# Tuning a helical minibinder against a DUF3168 protein

Target, a DUF3168 domain-containing protein from Bacillota: MNVRERLIAALAPMGLEVRLQGSIAENEPLPESFLTYFIVDSPDGNSYEDGPLVSYIRIQLVLYSTKMSFLNSLPQQIFVACRNAGFIRDSRGRDLGYEGDHYGWSMNFITTERNF

Starting design, a 75-residue minibinder: SRRAQVNRIRIQFKMQVDLGTGLADNIRELGGAAGPFRRALERVLAAIDRFLEKHRSELSPEDFAEFQARTDRLR

Here is the predicted structure of the unmutated complex.
Amino acid sequence: MNVRERLIAALAPMGLEVRLQGSIAENEPLPESFLTYFIVDSPDGNSYEDGPLVSYIRIQLVLYSTKMSFLNSLPQQIFVACRNAGFIRDSRGRDLGYEGDHYGWSMNFITTERNF
Amino acid sequence: SRRAQVNRIRIQFKMQVDLGTGLADNIRELGGAAGPFRRALERVLAAIDRFLEKHRSELSPEDFAEFQARTDRLR
Repeated sequence: MNVRERLIAALAPMGLEVRLQGSIAENEPLPESFLTYFIVDSPDGNSYEDGPLVSYIRIQLVLYSTKMSFLNSLPQQIFVACRNAGFIRDSRGRDLGYEGDHYGWSMNFITTERNF
Repeated sequence: SRRAQVNRIRIQFKMQVDLGTGLADNIRELGGAAGPFRRALERVLAAIDRFLEKHRSELSPEDFAEFQARTDRLR
């Protein structure tokens, strides 16, 4: 299971729509609460000997909700679900503020993937 | 309505800026290893520039200037 599939599977029990960042059309109505994700592959090849069998993968996950109470409760649940799926929290979350009917909260994770 | 249209533009803009903000945070933390994040940020900034140009006539001059300034702070 690739990293994207593992992330989506980890989040599925939350019951929130999960979308790749940038995939929501301009005229598409937004759910009351949803998650966006963005995955950045970090190169691991700093050795001429082609050392590690794994690559570090960084994920930017954002919770958007029209309800501030969800930003107080859901981030911890999301963190636990992601941790149980092998995602390590890279930093504390960040409040993205309120705009366009939604509050936003970002969370960053790191995981590894085999190079083969 | 026009208010609803401007609101949709604003949230779409916000989501792109939020992505760029997170990429900038990663660039700051990773330093020399931040190449993939720099390239992603460049693409996001280009996409935001195109988005603002596309919607220029739908935004008040004040809103457009605000969005431009927020975008420029990511550069």

The site is a face of target strands bordered by loops. It offers nonpolar side chains such as Phe34, Phe38, Val40 and Tyr64, positive charges at Arg58 and Arg94, and negative ones at Glu26 and Glu99. The binder's first helix supplies most of the starting contacts, with the second and third helices alongside.

All structures and binding outcomes here are computed predictions, not measurements. Each round is compared with the baseline, the best design up to that point.

## The Glu26 loop and the strand face

Round 1. Does Q5R undermine what the starting design already does well against the target?

Result: No, it is predicted to build on it, and Q5R enters the baseline. In the binder's first helix, Gln5 has no stable target contact, and Arg5 only grazes the target's Glu26. Nearby, binder Arg8 gains hydrogen bonds to the backbone of target Ala25 and Glu26, while binder Gln12 loses its bond to Ala25. The benefit may be indirect, with extra positive charge suiting this acidic loop.

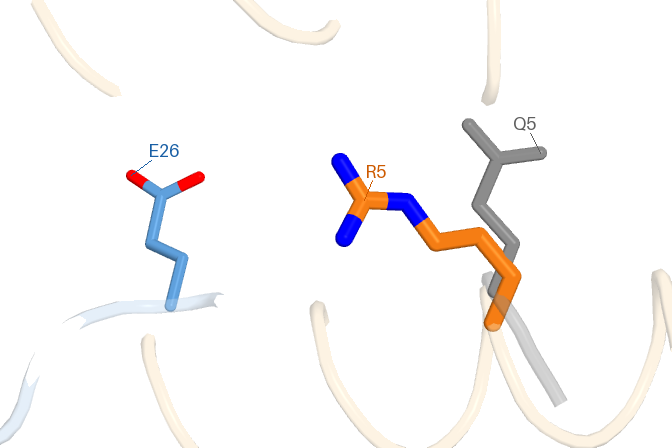
Q5R beside target Glu26, with the old side chain gray, the new one orange and target residues blue. Dashes in these pictures mark polar contacts in a single prediction; only those that persist from model to model count as bonds in the text.

Round 2. Should Q16K+F37M be considered a gain-of-binding variant?

Result: No, it is predicted to lose binding. Binder position 16 skims the target's Gln21 as either residue. In the second helix, Met37 keeps the phenylalanine's contacts with target Val40 and Arg58 but misses Pro43, and binder Arg8 loses part of its hold on the acidic loop. A flexible methionine may cover this surface less well than a ring, although either change could be responsible.

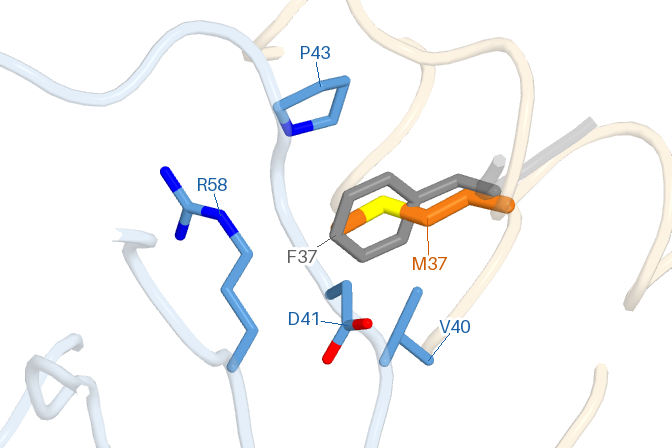
F37M with target Val40, Asp41, Pro43 and Arg58.

Round 3. Does K54H reduce the binder's affinity for the target?

Result: No, predicted affinity seems steady, and the baseline stays. Lys54, in the binder's second helix, forms a salt bridge with target Glu26, which the shorter, mostly neutral histidine scarcely reaches. Binder Phe51 also leaves Glu26. That salt bridge appears dispensable.

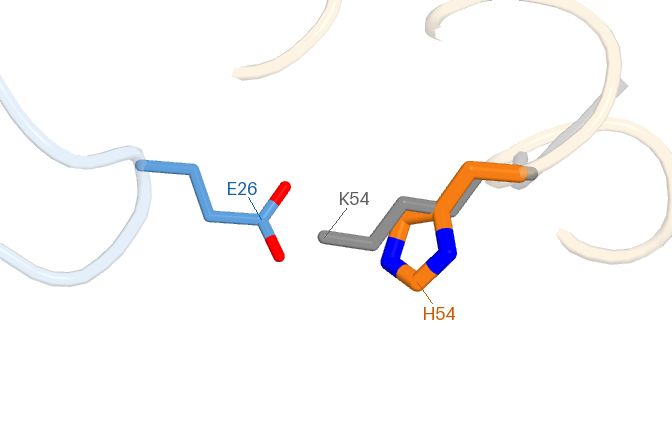
K54H beside target Glu26.

Round 4. True or false: R5Y+L19Y would outperform the baseline in binding the target.

Result: False, it is expected to underperform. Binder Tyr5 gives up the arginine's charge and its light touch on target Glu26. In the first helix, Tyr19 lies against target Gln21 and Phe38 as leucine does, and adds a backbone hydrogen bond to Gln60. However, binder Met15 and Asp18 lose their backbone bonds to target Gln21 and Gln60. The larger ring may unsettle its neighbours, but losing Arg5 could also explain the decline.

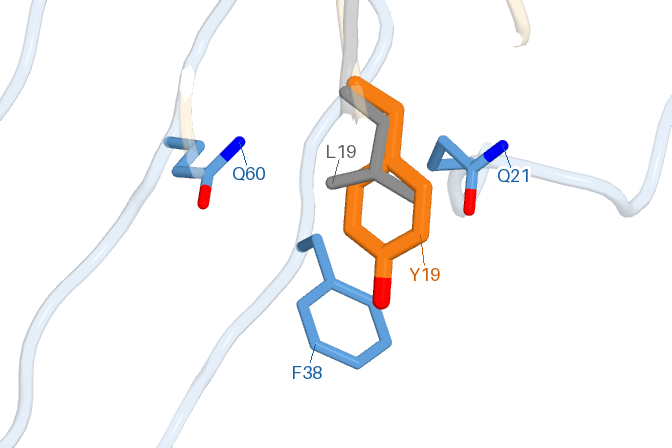
L19Y with target Gln21, Phe38 and Gln60.

## The first helix and its surroundings

Round 5. Can K14T+E29R be regarded as beneficial for engaging the target?

Result: No, it is predicted to be severely detrimental. The variant has no reliable placement, so only the old contacts offer clues. Binder Lys14 hydrogen-bonds to the backbone of target Leu96 and rests against Glu99, a reach threonine probably lacks. Binder Glu29 sits near the like-charged target Asp90 but pairs with Arg58, which an arginine could repel. Either change might do the damage.

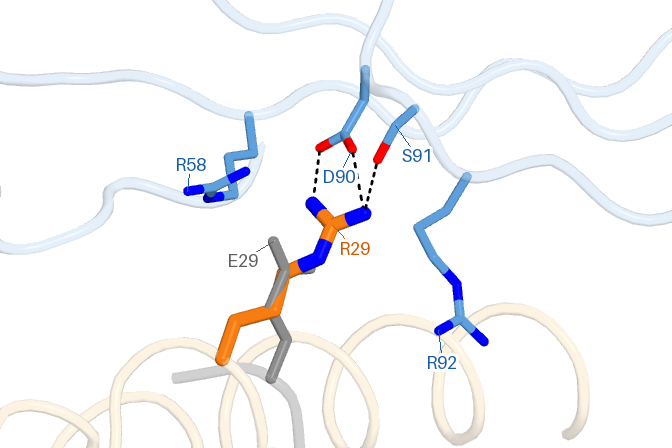
E29R with target Arg58, Asp90, Ser91 and Arg92.

Round 6. A colleague thinks K14I+L19N binds the target more poorly than the baseline. Is that so?

Result: Yes, predicted binding is far poorer, again with no dependable arrangement of the complex. Isoleucine's side chain cannot replace the hydrogen bond from binder Lys14 to target Leu96, and asparagine is a small, polar substitute for binder Leu19 against target Gln21 and Phe38. This round and the previous one both remove Lys14, which suggests it matters, though neither tests it alone.

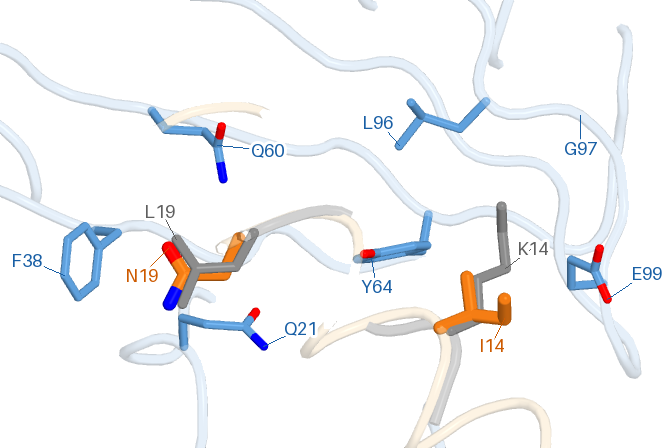
K14I+L19N with target Gln21, Phe38, Gln60, Tyr64, Leu96 and Glu99.

Round 7. Does D25L+L30V undermine what the baseline does well?

Result: Yes, it is predicted to undermine it badly. At binder position 25, a salt bridge with target Arg94 becomes simple packing. At binder position 30, leucine lies along target Arg58, while the shorter valine hardly meets it. Valine also favors helices less, so it might disturb this end of the first helix. The pair alone cannot show which change costs more.

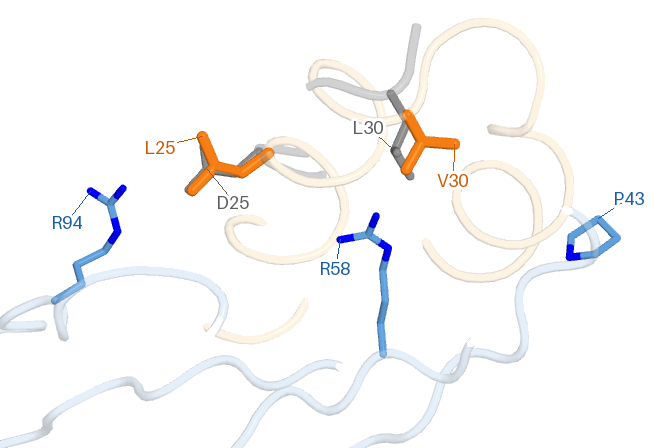
D25L+L30V with target Pro43, Arg58 and Arg94.

Round 8. Should P36D count as a gain-of-binding variant?

Result: No, it loses binding in the prediction. Pro36, early in the binder's second helix, rests on target Pro43. Aspartate gives this up and brushes target Asp41, while binder Ala40 loses contact with target Phe38. Bringing a negative charge toward another aspartate is a plausible cause.

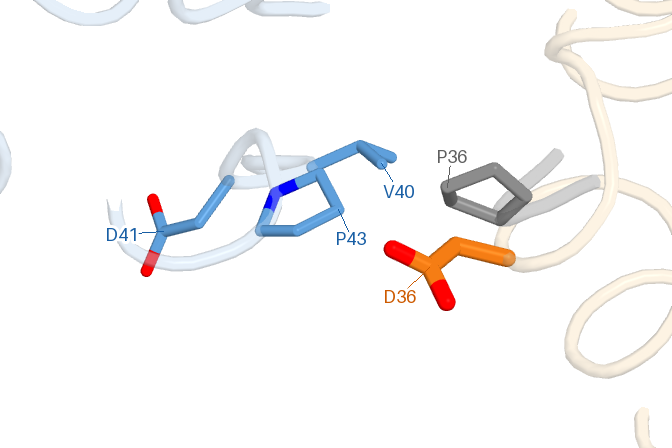
P36D with target Val40, Asp41 and Pro43.

Round 9. Does R10Y reduce affinity for the target?

Result: Yes, predicted affinity seems to fall. Arg10, in the binder's first helix, both lies against target Glu99 and forms a salt bridge with it. Neutral tyrosine makes only glancing contact with Glu99 and Gly100. Binder Asn7 and Lys14 pick up new contacts, but these apparently cannot make up for the lost charge pair.

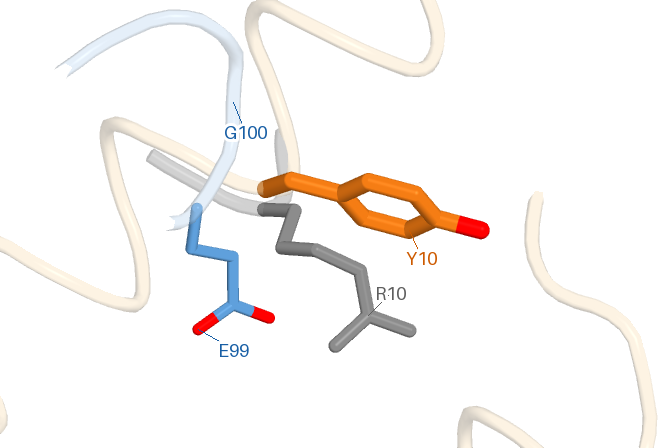
R10Y beside target Glu99 and Gly100.

Round 10. True or false: I11F+Q16M would outperform the baseline.

Result: True, it is expected to bind better, and both changes join the baseline. Binder Ile11 contacts just the target's Leu30, whereas Phe11 also reaches Phe34, Tyr64, Gly100 and His102. Binder Met16 remains marginal against target Gln21, like the glutamine before it. A ring filling a largely aromatic pocket is the likelier explanation, though the two changes are not tested separately.

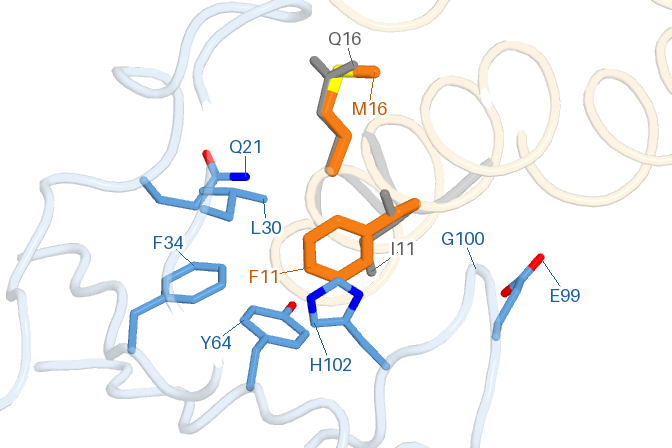
I11F+Q16M with target Gln21, Leu30, Phe34, Tyr64, Gly100 and His102.

Round 11. Can G22W be regarded as beneficial for engaging the target?

Result: Yes, it is predicted to be beneficial, and Trp22 is carried forward. With no side chain, Gly22 in the binder's first helix only just meets target Gln60. Tryptophan spreads across target Val40, Arg58, Ile59 and Gln60. Its broad ring probably covers strand surface that glycine leaves open, outweighing the contacts that neighbouring binder Leu23 loses with target Phe38 and Gln60.

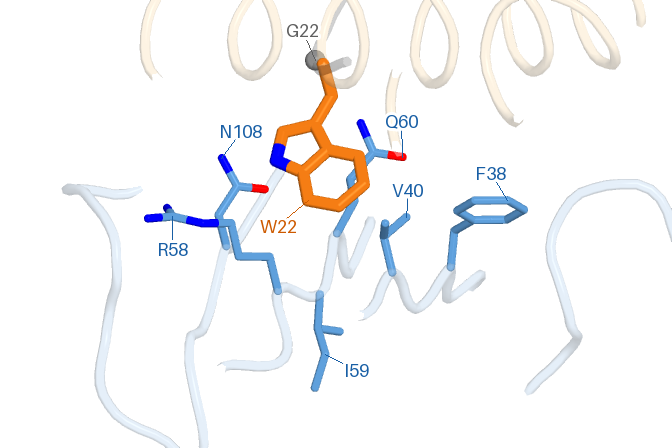
G22W with target Phe38, Val40, Arg58, Ile59, Gln60 and Asn108.

## The rim of the site and the Tyr64 pocket

Round 12. A colleague expects A33S to bind more poorly than the baseline. Do the predictions agree?

Result: No, predicted binding is comparable, and Ala33 stays. This position lies in the loop between the binder's first two helices. Alanine brushes target Pro43 and serine brushes Ser42, so the added hydroxyl seems to find little to do.

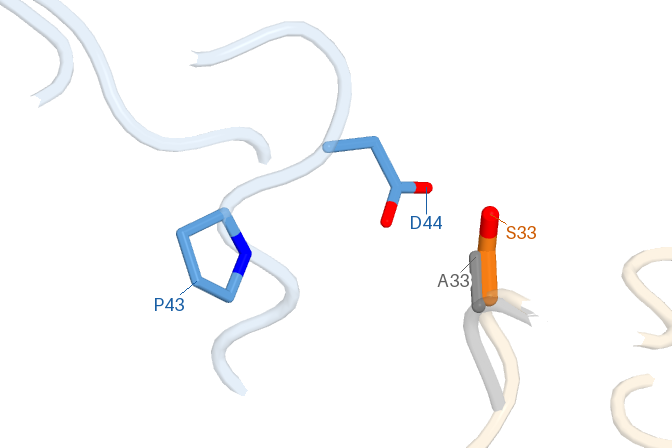
A33S near target Pro43 and Asp44.

Round 13. Does Q12I undermine the baseline's hold on the target?

Result: No, it is predicted to keep pace, and the baseline is unchanged. In the binder's first helix, isoleucine preserves the glutamine's packing against target Glu26 but loses its hydrogen bond to the Ile24 backbone. Binder Met15 now touches target Ile24, and binder Asn26 bonds to target Arg58, which may compensate.

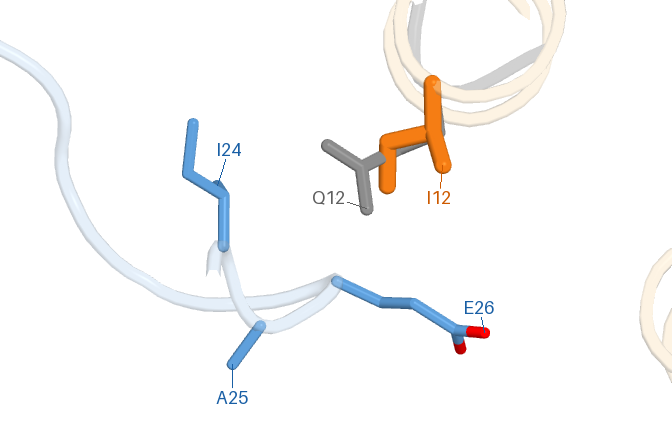
Q12I with target Ile24, Ala25 and Glu26.

Round 14. Is Q12L a gain-of-binding variant?

Result: No, its predicted effect is neutral, so Gln12 remains. Leucine likewise keeps the contact with target Glu26 and drops the bond to Ile24, with the same new contacts from binder Met15 and Asn26. Both substitutions suggest that binder position 12 can manage without a polar tip.

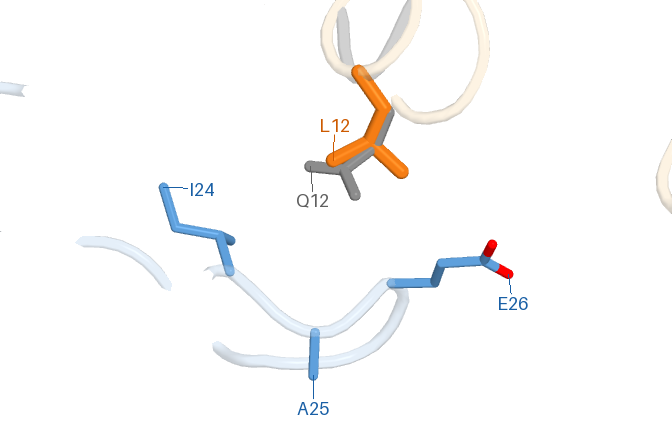
Q12L with target Ile24, Ala25 and Glu26.

Round 15. Does D25L alone reduce affinity for the target?

Result: No, computed affinity seems to hold, and Asp25 is retained. Binder Leu25 loses the salt bridge and hardly contacts target Arg94, while binder Glu29 pairs with target Arg58. This points toward L30V, or the combination, as the problem in round 7. That remains an inference, since the baseline has since acquired Phe11, Met16 and Trp22.

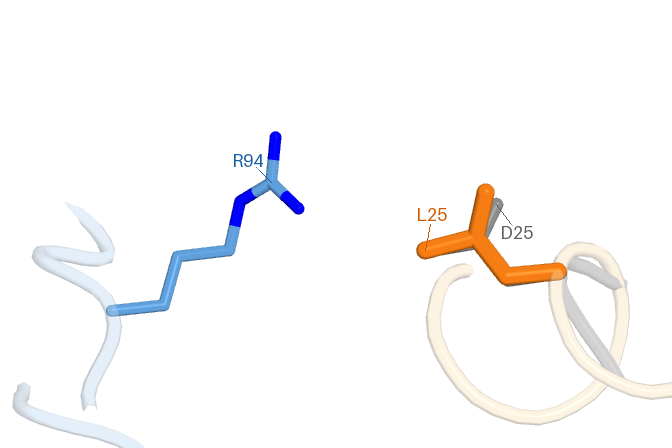
D25L beside target Arg94.

Round 16. True or false: F11M+A33R would outperform the baseline.

Result: False, the two are expected to tie, and neither change is kept. Binder Met11 still contacts target Leu30, Tyr64 and His102 but loses Phe34 and Gly100. In the binder's loop, Arg33 replaces alanine's faint contact with target Pro43 by a salt bridge to Asp44. A gain there may offset a loss in the pocket, or both changes may matter little.

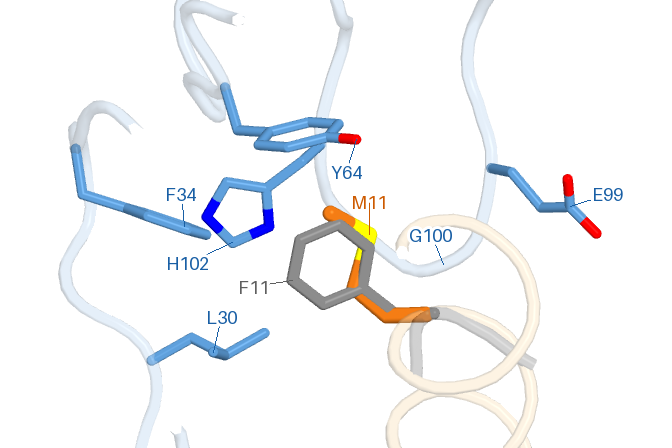
F11M with target Leu30, Phe34, Tyr64, Gly100 and His102.

Round 17. Can P36A be regarded as beneficial?

Result: No, it is predicted to be inconsequential, so Pro36 stays. Binder Ala36 trades proline's packing on target Pro43 for light contact along Val40 to Pro43. Although the baseline differs from that of round 8, this tolerance suggests that aspartate's charge hurt more than the loss of proline.

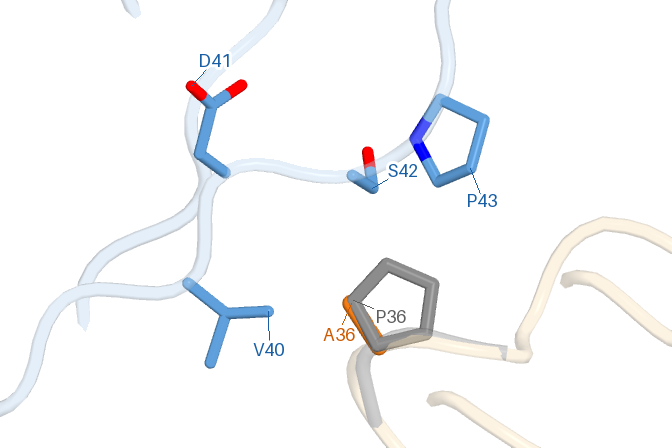
P36A with target Val40, Asp41, Ser42 and Pro43.

Round 18. A colleague suspects that R5M+R8I binds more poorly than the baseline. Is the suspicion borne out?

Result: Yes, predicted binding is much worse, and the complex cannot be modelled with confidence. In the baseline, binder Arg5 hydrogen-bonds to target Asn27, while binder Arg8 bonds to the backbone of target Ala25, Glu26 and Glu28 and lies against Leu30. Nonpolar replacements offer neither those bonds nor positive charge for the acidic loop. Arg8's wider network makes it the stronger suspect, but its share is not isolated.

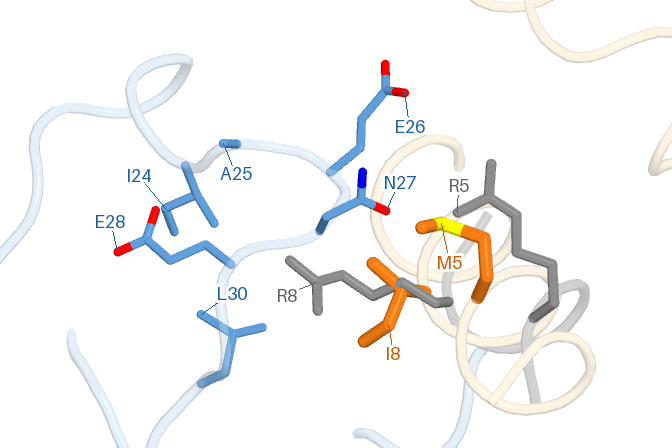
R5M+R8I laid onto the baseline's pose, with target Ile24 to Glu28 and Leu30.

## What this target wants from a binder

The best design is the one from round 11, carrying Q5R+I11F+Q16M+G22W. It is predicted to bind far better than the starting design, through a confidently modelled interface.

Final sequence: SRRARVNRIRFQFKMMVDLGTWLADNIRELGGAAGPFRRALERVLAAIDRFLEKHRSELSPEDFAEFQARTDRLR

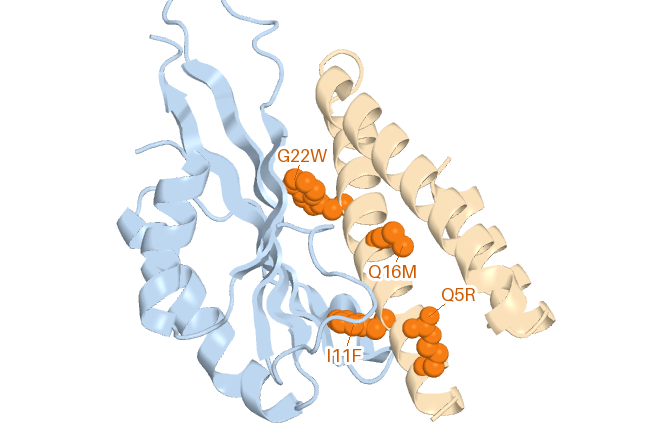
The final complex, with the target pale blue, the binder pale orange and the side chains that differ from the start as orange spheres.

The predictions favor a first helix that combines positive charges with broad nonpolar side chains. Binder Arg5 and Arg8 suit the target's acidic loop around Glu26, Arg10 pairs with target Glu99, and Lys14 reaches the backbone of target Leu96 and Gly97. The evidence is clearest for Arg5 and Arg10, where single changes test the position.

Over the target's strands, the predictions favor tryptophan at binder position 22 and a large hydrophobic residue at 11, where phenylalanine fills the pocket by target Tyr64 most fully. Binder Leu19, Leu30 and Phe37 look worth keeping, though they are changed only in pairs. Binder Met15 and Asp18 also contact target Tyr64 but go untested.

Binder positions 12, 25, 33 and 54 tolerate the single changes tried, as does 36 with alanine, so not every salt bridge or hydrogen bond appears essential. The changes to avoid, on these predictions, are stripping positive charge from binder positions 5, 8, 10 and 14, placing an acid at 36 near target Asp41, and probably shortening the leucine at 30 that lies along target Arg58.